Interviewer: Our starting design is a nanobody against a Lar family restriction alleviation protein from Streptomycetaceae.

The target sequence is MTRTPRPGARCPVCGLDQGFDPWGSDGLTPSFAICSCCFIEFGYEDASNAGVMTARAAWIEAGCPWRGSVSERPAAWDPQVQLIDSLKLP

The nanobody sequence is QVQLVESGGGLVQAGGSLTLSCVASGRTDIIRRMGWFRQAPGKEREFVAAIRWIGDRTNYADSVKGRFTISRDDAKNTVYLQMNSLKPEETAVYYCAADRGYSGAYNAEGYEYWGQGTQVTVSS

Structure prediction before any mutation:
Amino acid sequence: MTRTPRPGARCPVCGLDQGFDPWGSDGLTPSFAICSCCFIEFGYEDASNAGVMTARAAWIEAGCPWRGSVSERPAAWDPQVQLIDSLKLP
Amino acid sequence: QVQLVESGGGLVQAGGSLTLSCVASGRTDIIRRMGWFRQAPGKEREFVAAIRWIGDRTNYADSVKGRFTISRDDAKNTVYLQMNSLKPEETAVYYCAADRGYSGAYNAEGYEYWGQGTQVTVSS
């Protein structure tokens, strides 16, 4: 089983900055927190590269929605910018 | 602000079944996960089950897998815990809790909103 390190604060699916490292400082320890944009659970949908690809494709097909609370959405948030950020992910 | 109200607790004989309900009201748009915890006298509050507010993801404590089922009715902002094959050691106050998604499902400290609890008593 191949484990892809997931360092940094960005969601592996939509690229949203979480404000913490969803996979810990080593990039290998999932938090099981939930992304406010695409609503994946860190350690579930993103546990494999295939899972990331499936979740990202579904999120893009839905129009790159902000699935969490609008009150938590940054005022300048834009689905096209979020799409571009997601395309910078491995 | 989120308010959570549990119902469905009661007295049941060992091997019996109960369904708990938790109705969420107020700012339910900020909920990312709902969970059930329980606390027996003299024990720490322990994780039972959780369900993601959107999608199909559920989590269960090992001690209840196969016997308990968590489910959600989106139209009613209600989460259910179906408890089958109940054991006397499952006597506890059962609490509903709501998580804003900043930590894992299993840790009570990650849940910001709590109901007042409903007593489940399983007689032998």

How does it sit?

Designer: Every structure and outcome here comes from prediction, not measurement. Numbering runs sequentially along each chain, with no antibody scheme. The binder's three CDR loops gather around the target's Ile34 and Phe39, both in strands. Binder Arg32, Arg33, Arg52 and Gly101 hydrogen-bond to the backbone there, while arginines pair with the target's Glu41, Glu45 and Glu72.

Interviewer: The first round puts arginine in place of the binder's Trp53 and aspartate in place of Tyr106. What happens?

Designer: That is expected to hurt badly. Trp53 only grazes the target's Phe39, and Tyr106 its Phe32, yet the variant has no reliable docking position. Such faint contacts don't explain it.

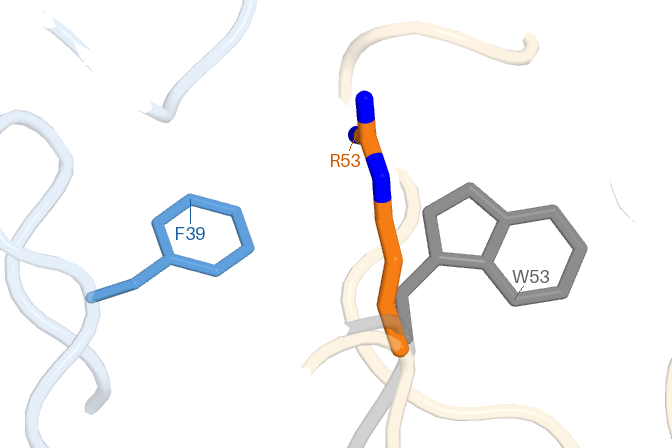
Arginine in place of Trp53 near the target's Phe39, with the old side chain gray, the new one orange and target residues blue. These views use one predicted model apiece and draw its polar contacts as dashes; the description keeps to bonds found in a majority of the models.

Interviewer: What about aspartate in place of Arg32, with tyrosine in place of Arg57?

Designer: They are expected to hurt severely, leaving no credible complex. Binder Arg32 lies against the target's Ile34, Ser36 and Phe39 and pairs with Glu72, while Arg57 pairs with Glu41. Aspartate would plausibly repel Glu72, and tyrosine cannot form a salt bridge.

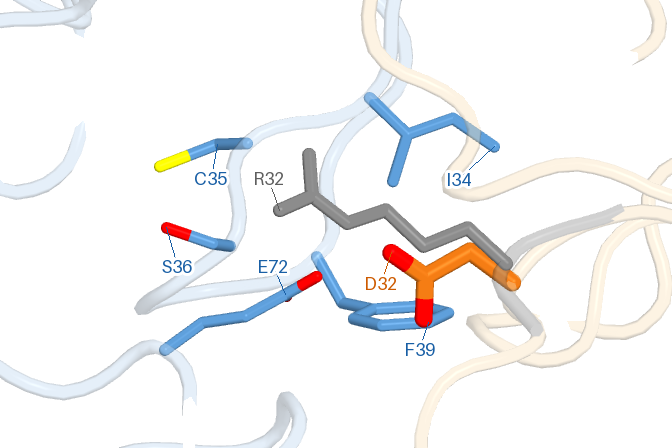
Aspartate in place of Arg32, overlaid on the earlier pose by the target's Ile34, Ser36, Phe39 and Glu72.

Interviewer: Alanine in place of Arg52, and glutamate in place of Gly101?

Designer: Expect them to hurt greatly, with docking left uncertain. Arg52 covers the target's Ile34 and Phe39 and pairs with Glu45, which alanine is too short to do. Gly101 bonds backbone to backbone with the target's Ile34, where a side chain may not fit.

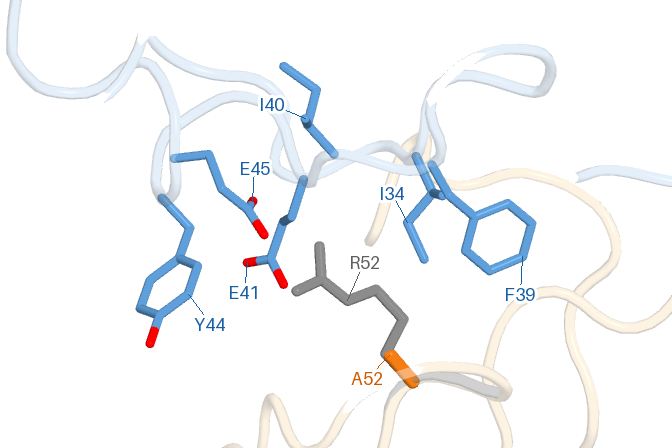
Alanine in place of Arg52, overlaid on the earlier pose by the target's Ile34, Phe39 and Glu45.

Interviewer: And asparagine in place of Arg57, with lysine in place of Glu112?

Designer: This pair is expected to hurt. Asn57 still rests on the target's Tyr44, but offers Glu41 a hydrogen bond instead of a salt bridge. Binder Arg33 picks up a bridge to Glu41, apparently without compensating. Position 112 makes no lasting contact either way.

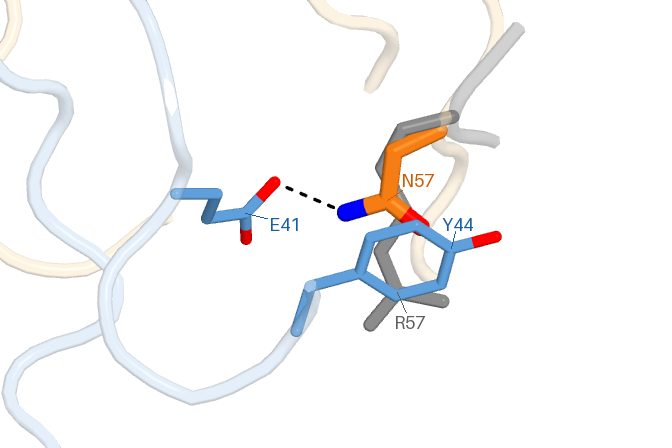
Asparagine in place of Arg57, with the target's Glu41 and Tyr44.

Interviewer: Next comes tyrosine in place of Arg27 and serine in place of Ile31.

Designer: They are expected to hurt considerably. Tyr27 loses arginine's hydrogen bond to the target's Ser71, and position 31 skims its Phe39 before and after. Binder Arg32 and Arg33 gain polar contacts, so the contacts hardly account for so large a drop.

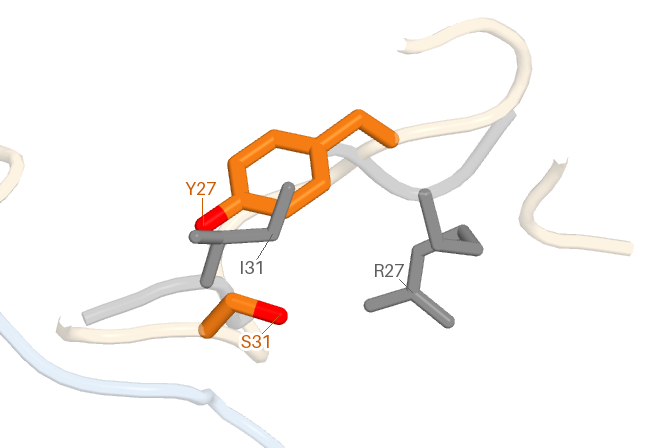
Tyrosine in place of Arg27 and serine in place of Ile31, with the old binder overlaid on the new pose and no target residue near enough to draw.

Interviewer: Suppose asparagine in place of Arg57 comes with arginine in place of Gly101?

Designer: That is expected to hurt a great deal, and no dependable pose emerges. Asn57 still allowed docking earlier, so suspicion falls on Arg101, which may crowd the backbone pairing with the target's Ile34.

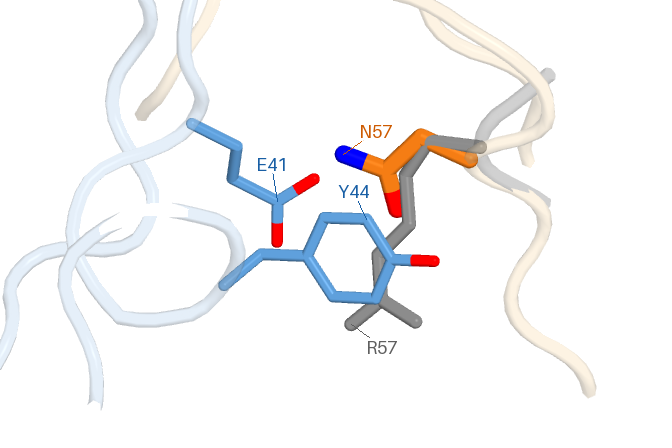
Asparagine in place of Arg57, overlaid on the earlier pose by the target's Glu41 and Tyr44.

Interviewer: How about histidine in place of Gly104 and leucine in place of Tyr106?

Designer: The combination is expected to hurt. His104 leans on the target's Ser31 without glycine's backbone bond, and Leu106 remains peripheral. Binder Arg52 and Arg57 find new salt bridges, but Arg27, Asp29 and Arg32 each lose a hydrogen bond, which may outweigh them.

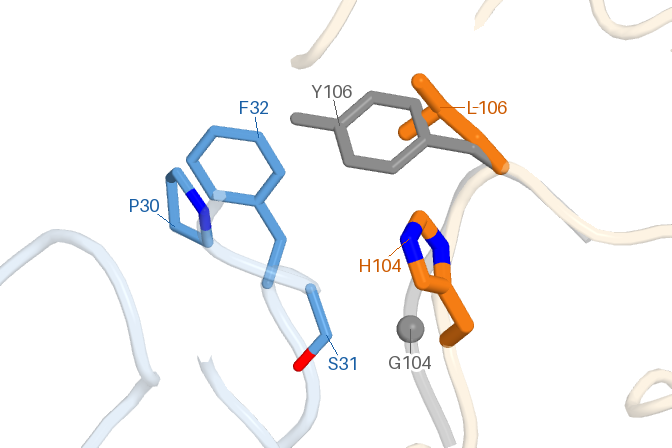
Histidine in place of Gly104 and leucine in place of Tyr106 by the target's Ser31 and Phe32, with the old binder overlaid on the new pose.

Interviewer: Aspartate in place of Arg32, now with tyrosine in place of Arg100?

Designer: These are expected to hurt heavily, with no trustworthy complex. Both arginines pair with the target's Glu72, so the mutations remove its two partners and probably bring a like charge close.

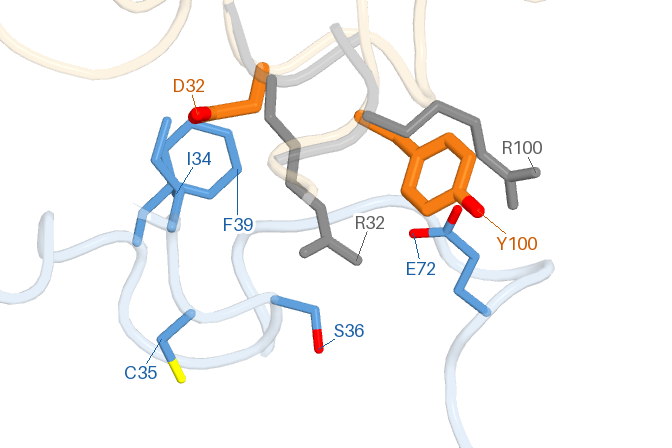
Aspartate in place of Arg32 and tyrosine in place of Arg100, overlaid on the earlier pose by the target's Ile34, Phe39 and Glu72.

Interviewer: What of glycine in place of Ser103 and alanine in place of Tyr106?

Designer: Little difference is expected, so the starting design stays. Position 103 still brushes the target's Ser31 to Ala33, Ala106 loses touch, and binder Gly104 drops its backbone bond to Ser31. Neither that bond nor the tyrosine ring seems essential.

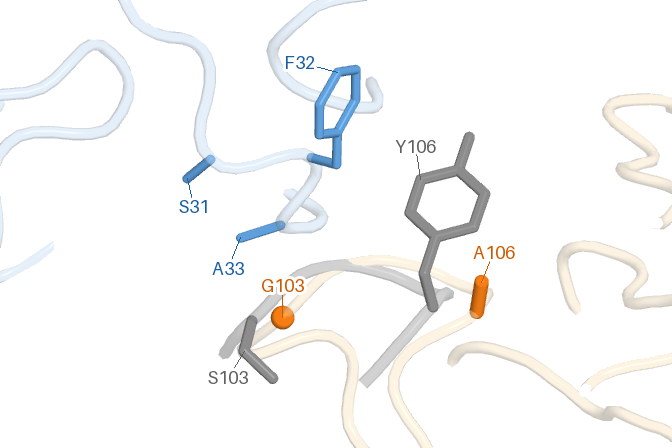
Glycine in place of Ser103 and alanine in place of Tyr106, with the target's Ser31, Phe32 and Ala33.

Interviewer: Then serine in place of Asp29 and tryptophan in place of Arg52?

Designer: This round is expected to hurt badly, leaving the binder without a convincing position. Asp29 hydrogen-bonds to the target's Ser69, which serine may not reach. Tryptophan has bulk, but lacks arginine's charge for the target's Glu45.

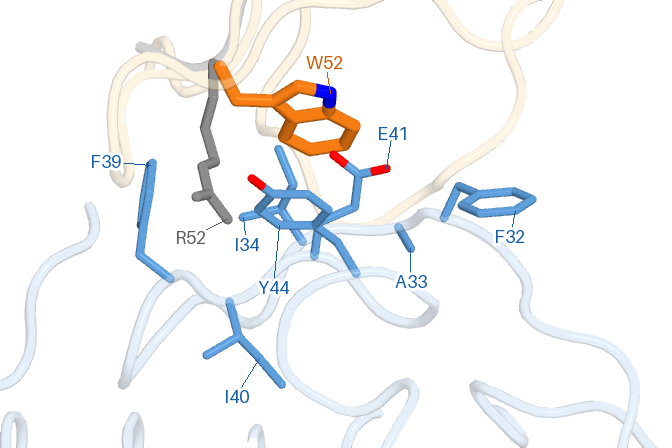
Tryptophan in place of Arg52, overlaid on the earlier pose by the target's Ile34, Phe39 and Glu41.

Interviewer: Valine in place of Ile54, with phenylalanine in place of Arg57?

Designer: They are expected to hurt. Val54 keeps contact with the target's Phe39, and Phe57 with Tyr44, but the ring cannot pair with Glu41. Binder Arg33 and Arg52 take that over, while Asp29 and Arg32 lose hydrogen bonds. Packing alone seems insufficient at 57.

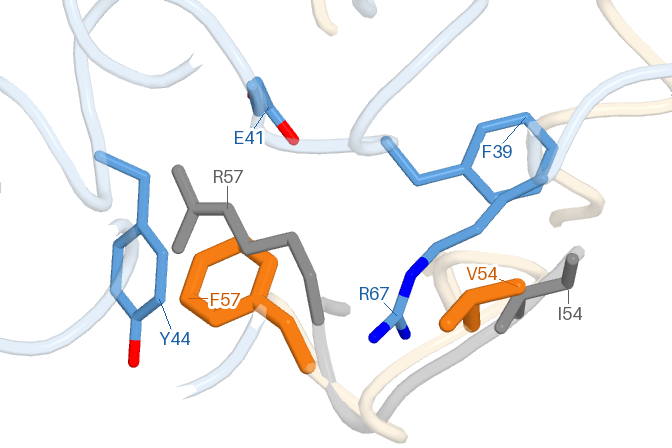
Phenylalanine in place of Arg57 and valine in place of Ile54, with the target's Phe39, Glu41, Tyr44 and Arg67.

Interviewer: And leucine in place of Ile30, with serine in place of Gly104?

Designer: These are expected to help, and both carry forward in the best design so far. Leu30, like isoleucine, only grazes the target's Ser69, Ser71 and Glu72. Ser104 trades the backbone bond to the target's Ser31 for packing against its Phe32. Binder Arg52 gains a bridge to Glu41, although Arg32 and Arg57 shed some contacts. The new packing may contribute, but neither mutation is tested alone.

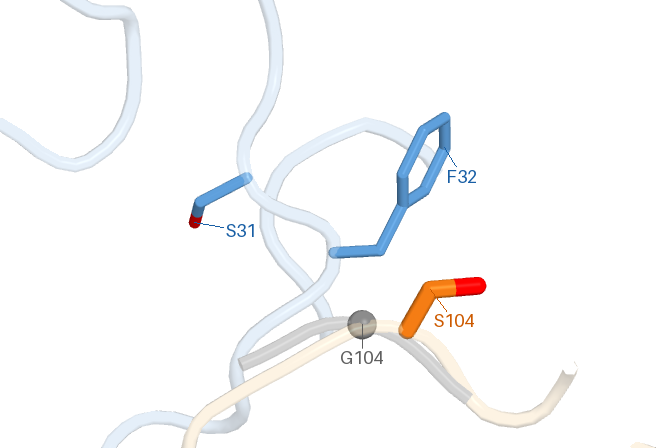
Serine in place of Gly104, with the target's Ser31 and Phe32.

Interviewer: From there, alanine in place of Leu30 and phenylalanine in place of Gly101?

Designer: They are expected to hurt sharply, and docking becomes unreliable. Leu30 contacts little, whereas Gly101 bonds to the target's Ile34. Acidic, basic and aromatic replacements at 101 all accompany large drops, suggesting a lack of room, though each has a partner mutation.

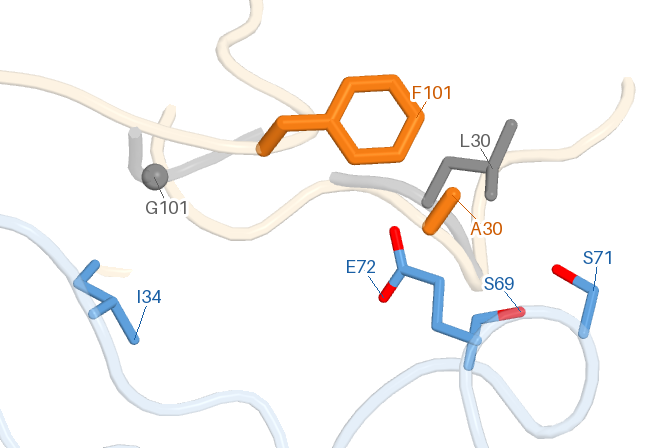
Phenylalanine in place of Gly101 and alanine in place of Leu30, overlaid on the earlier pose by the target's Ile34, Ser69, Ser71 and Glu72.

Interviewer: What about asparagine in place of Arg27 and tryptophan in place of Arg52?

Designer: That is expected to hurt substantially. The binder shifts, and Asn27 and Asp29 no longer hold the target's Ser71 and Ser69. Trp52 touches the target's Ile34 and hydrogen-bonds to Glu41, but gives up Phe39 and both salt bridges. New contacts from binder Arg57 and Asn59 apparently cannot make up for that.

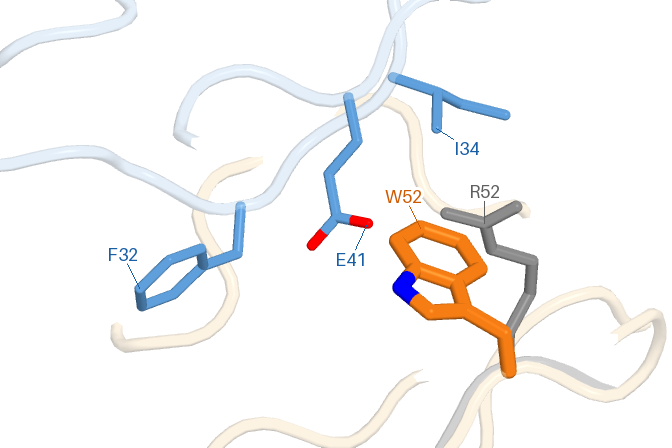
Tryptophan in place of Arg52 by the target's Phe32, Ile34 and Glu41, with the old binder overlaid on the new pose.

Interviewer: Glutamine in place of Asp29, and valine in place of Arg33?

Designer: Expect these to hurt severely, with no settled pose. Asp29 sits against the target's Ser69, where longer glutamine may fit poorly. Binder Arg33 reaches the backbone of the target's Phe32, and valine's side chain cannot donate a hydrogen bond.

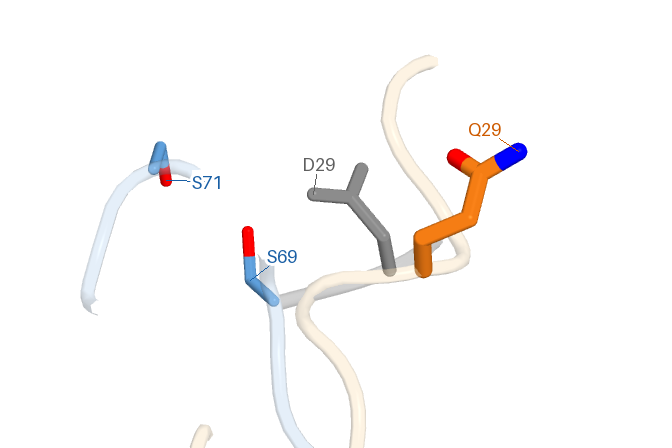
Glutamine in place of Asp29, overlaid on the earlier pose by the target's Ser69 and Ser71.

Interviewer: And arginine in place of Trp53, with asparagine in place of Asp99?

Designer: This pair is expected to help, and both are kept. Arg53 lies against the target's Phe39, which Trp53 doesn't steadily touch in the best design so far. Binder Arg32 regains its contacts with the target's Ile34 backbone and Ser36, while Arg52 loses its bridge to Glu41. Position 99 stays out of contact, but removing its negative charge may suit this acidic site. Arg53 also appeared in the first round, so Asp106 may have caused that drop, though the backgrounds differ.

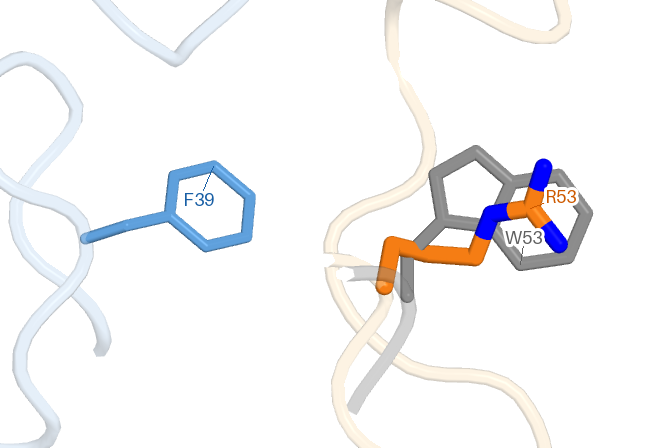
Arginine in place of Trp53, with the target's Phe39.

Interviewer: Which design comes out best overall?

Designer: That one, carrying Leu30, Arg53, Asn99 and Ser104. It is predicted to bind far better than the start, with a confidently modelled interface.

Its sequence is QVQLVESGGGLVQAGGSLTLSCVASGRTDLIRRMGWFRQAPGKEREFVAAIRRIGDRTNYADSVKGRFTISRDDAKNTVYLQMNSLKPEETAVYYCAANRGYSSAYNAEGYEYWGQGTQVTVSS

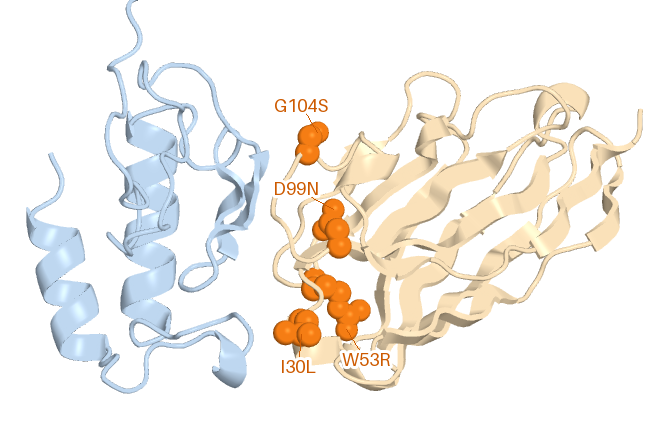
The final complex, with the target pale blue, the binder pale orange and side chains that differ from the start as orange spheres.

Interviewer: So what does this target want from a binder?

Designer: The predictions favor arginines at binder positions 32, 33, 52, 57 and 100 to meet the target's Glu41, Glu45 and Glu72, with the first three also covering Ile34 and bonding to strand backbone. They favor Gly101 against the target's Ile34, Arg53 and Ile54 on its Phe39, and small Ser104 on its Phe32. At the edge, binder Arg27 and Asp29 hold the target's Ser71 and Ser69. They disfavor side chains at 101, added acidic residues, and aromatic rings in place of the salt-bridging arginines. Since the mutations all come in pairs, each single-position preference remains an inference.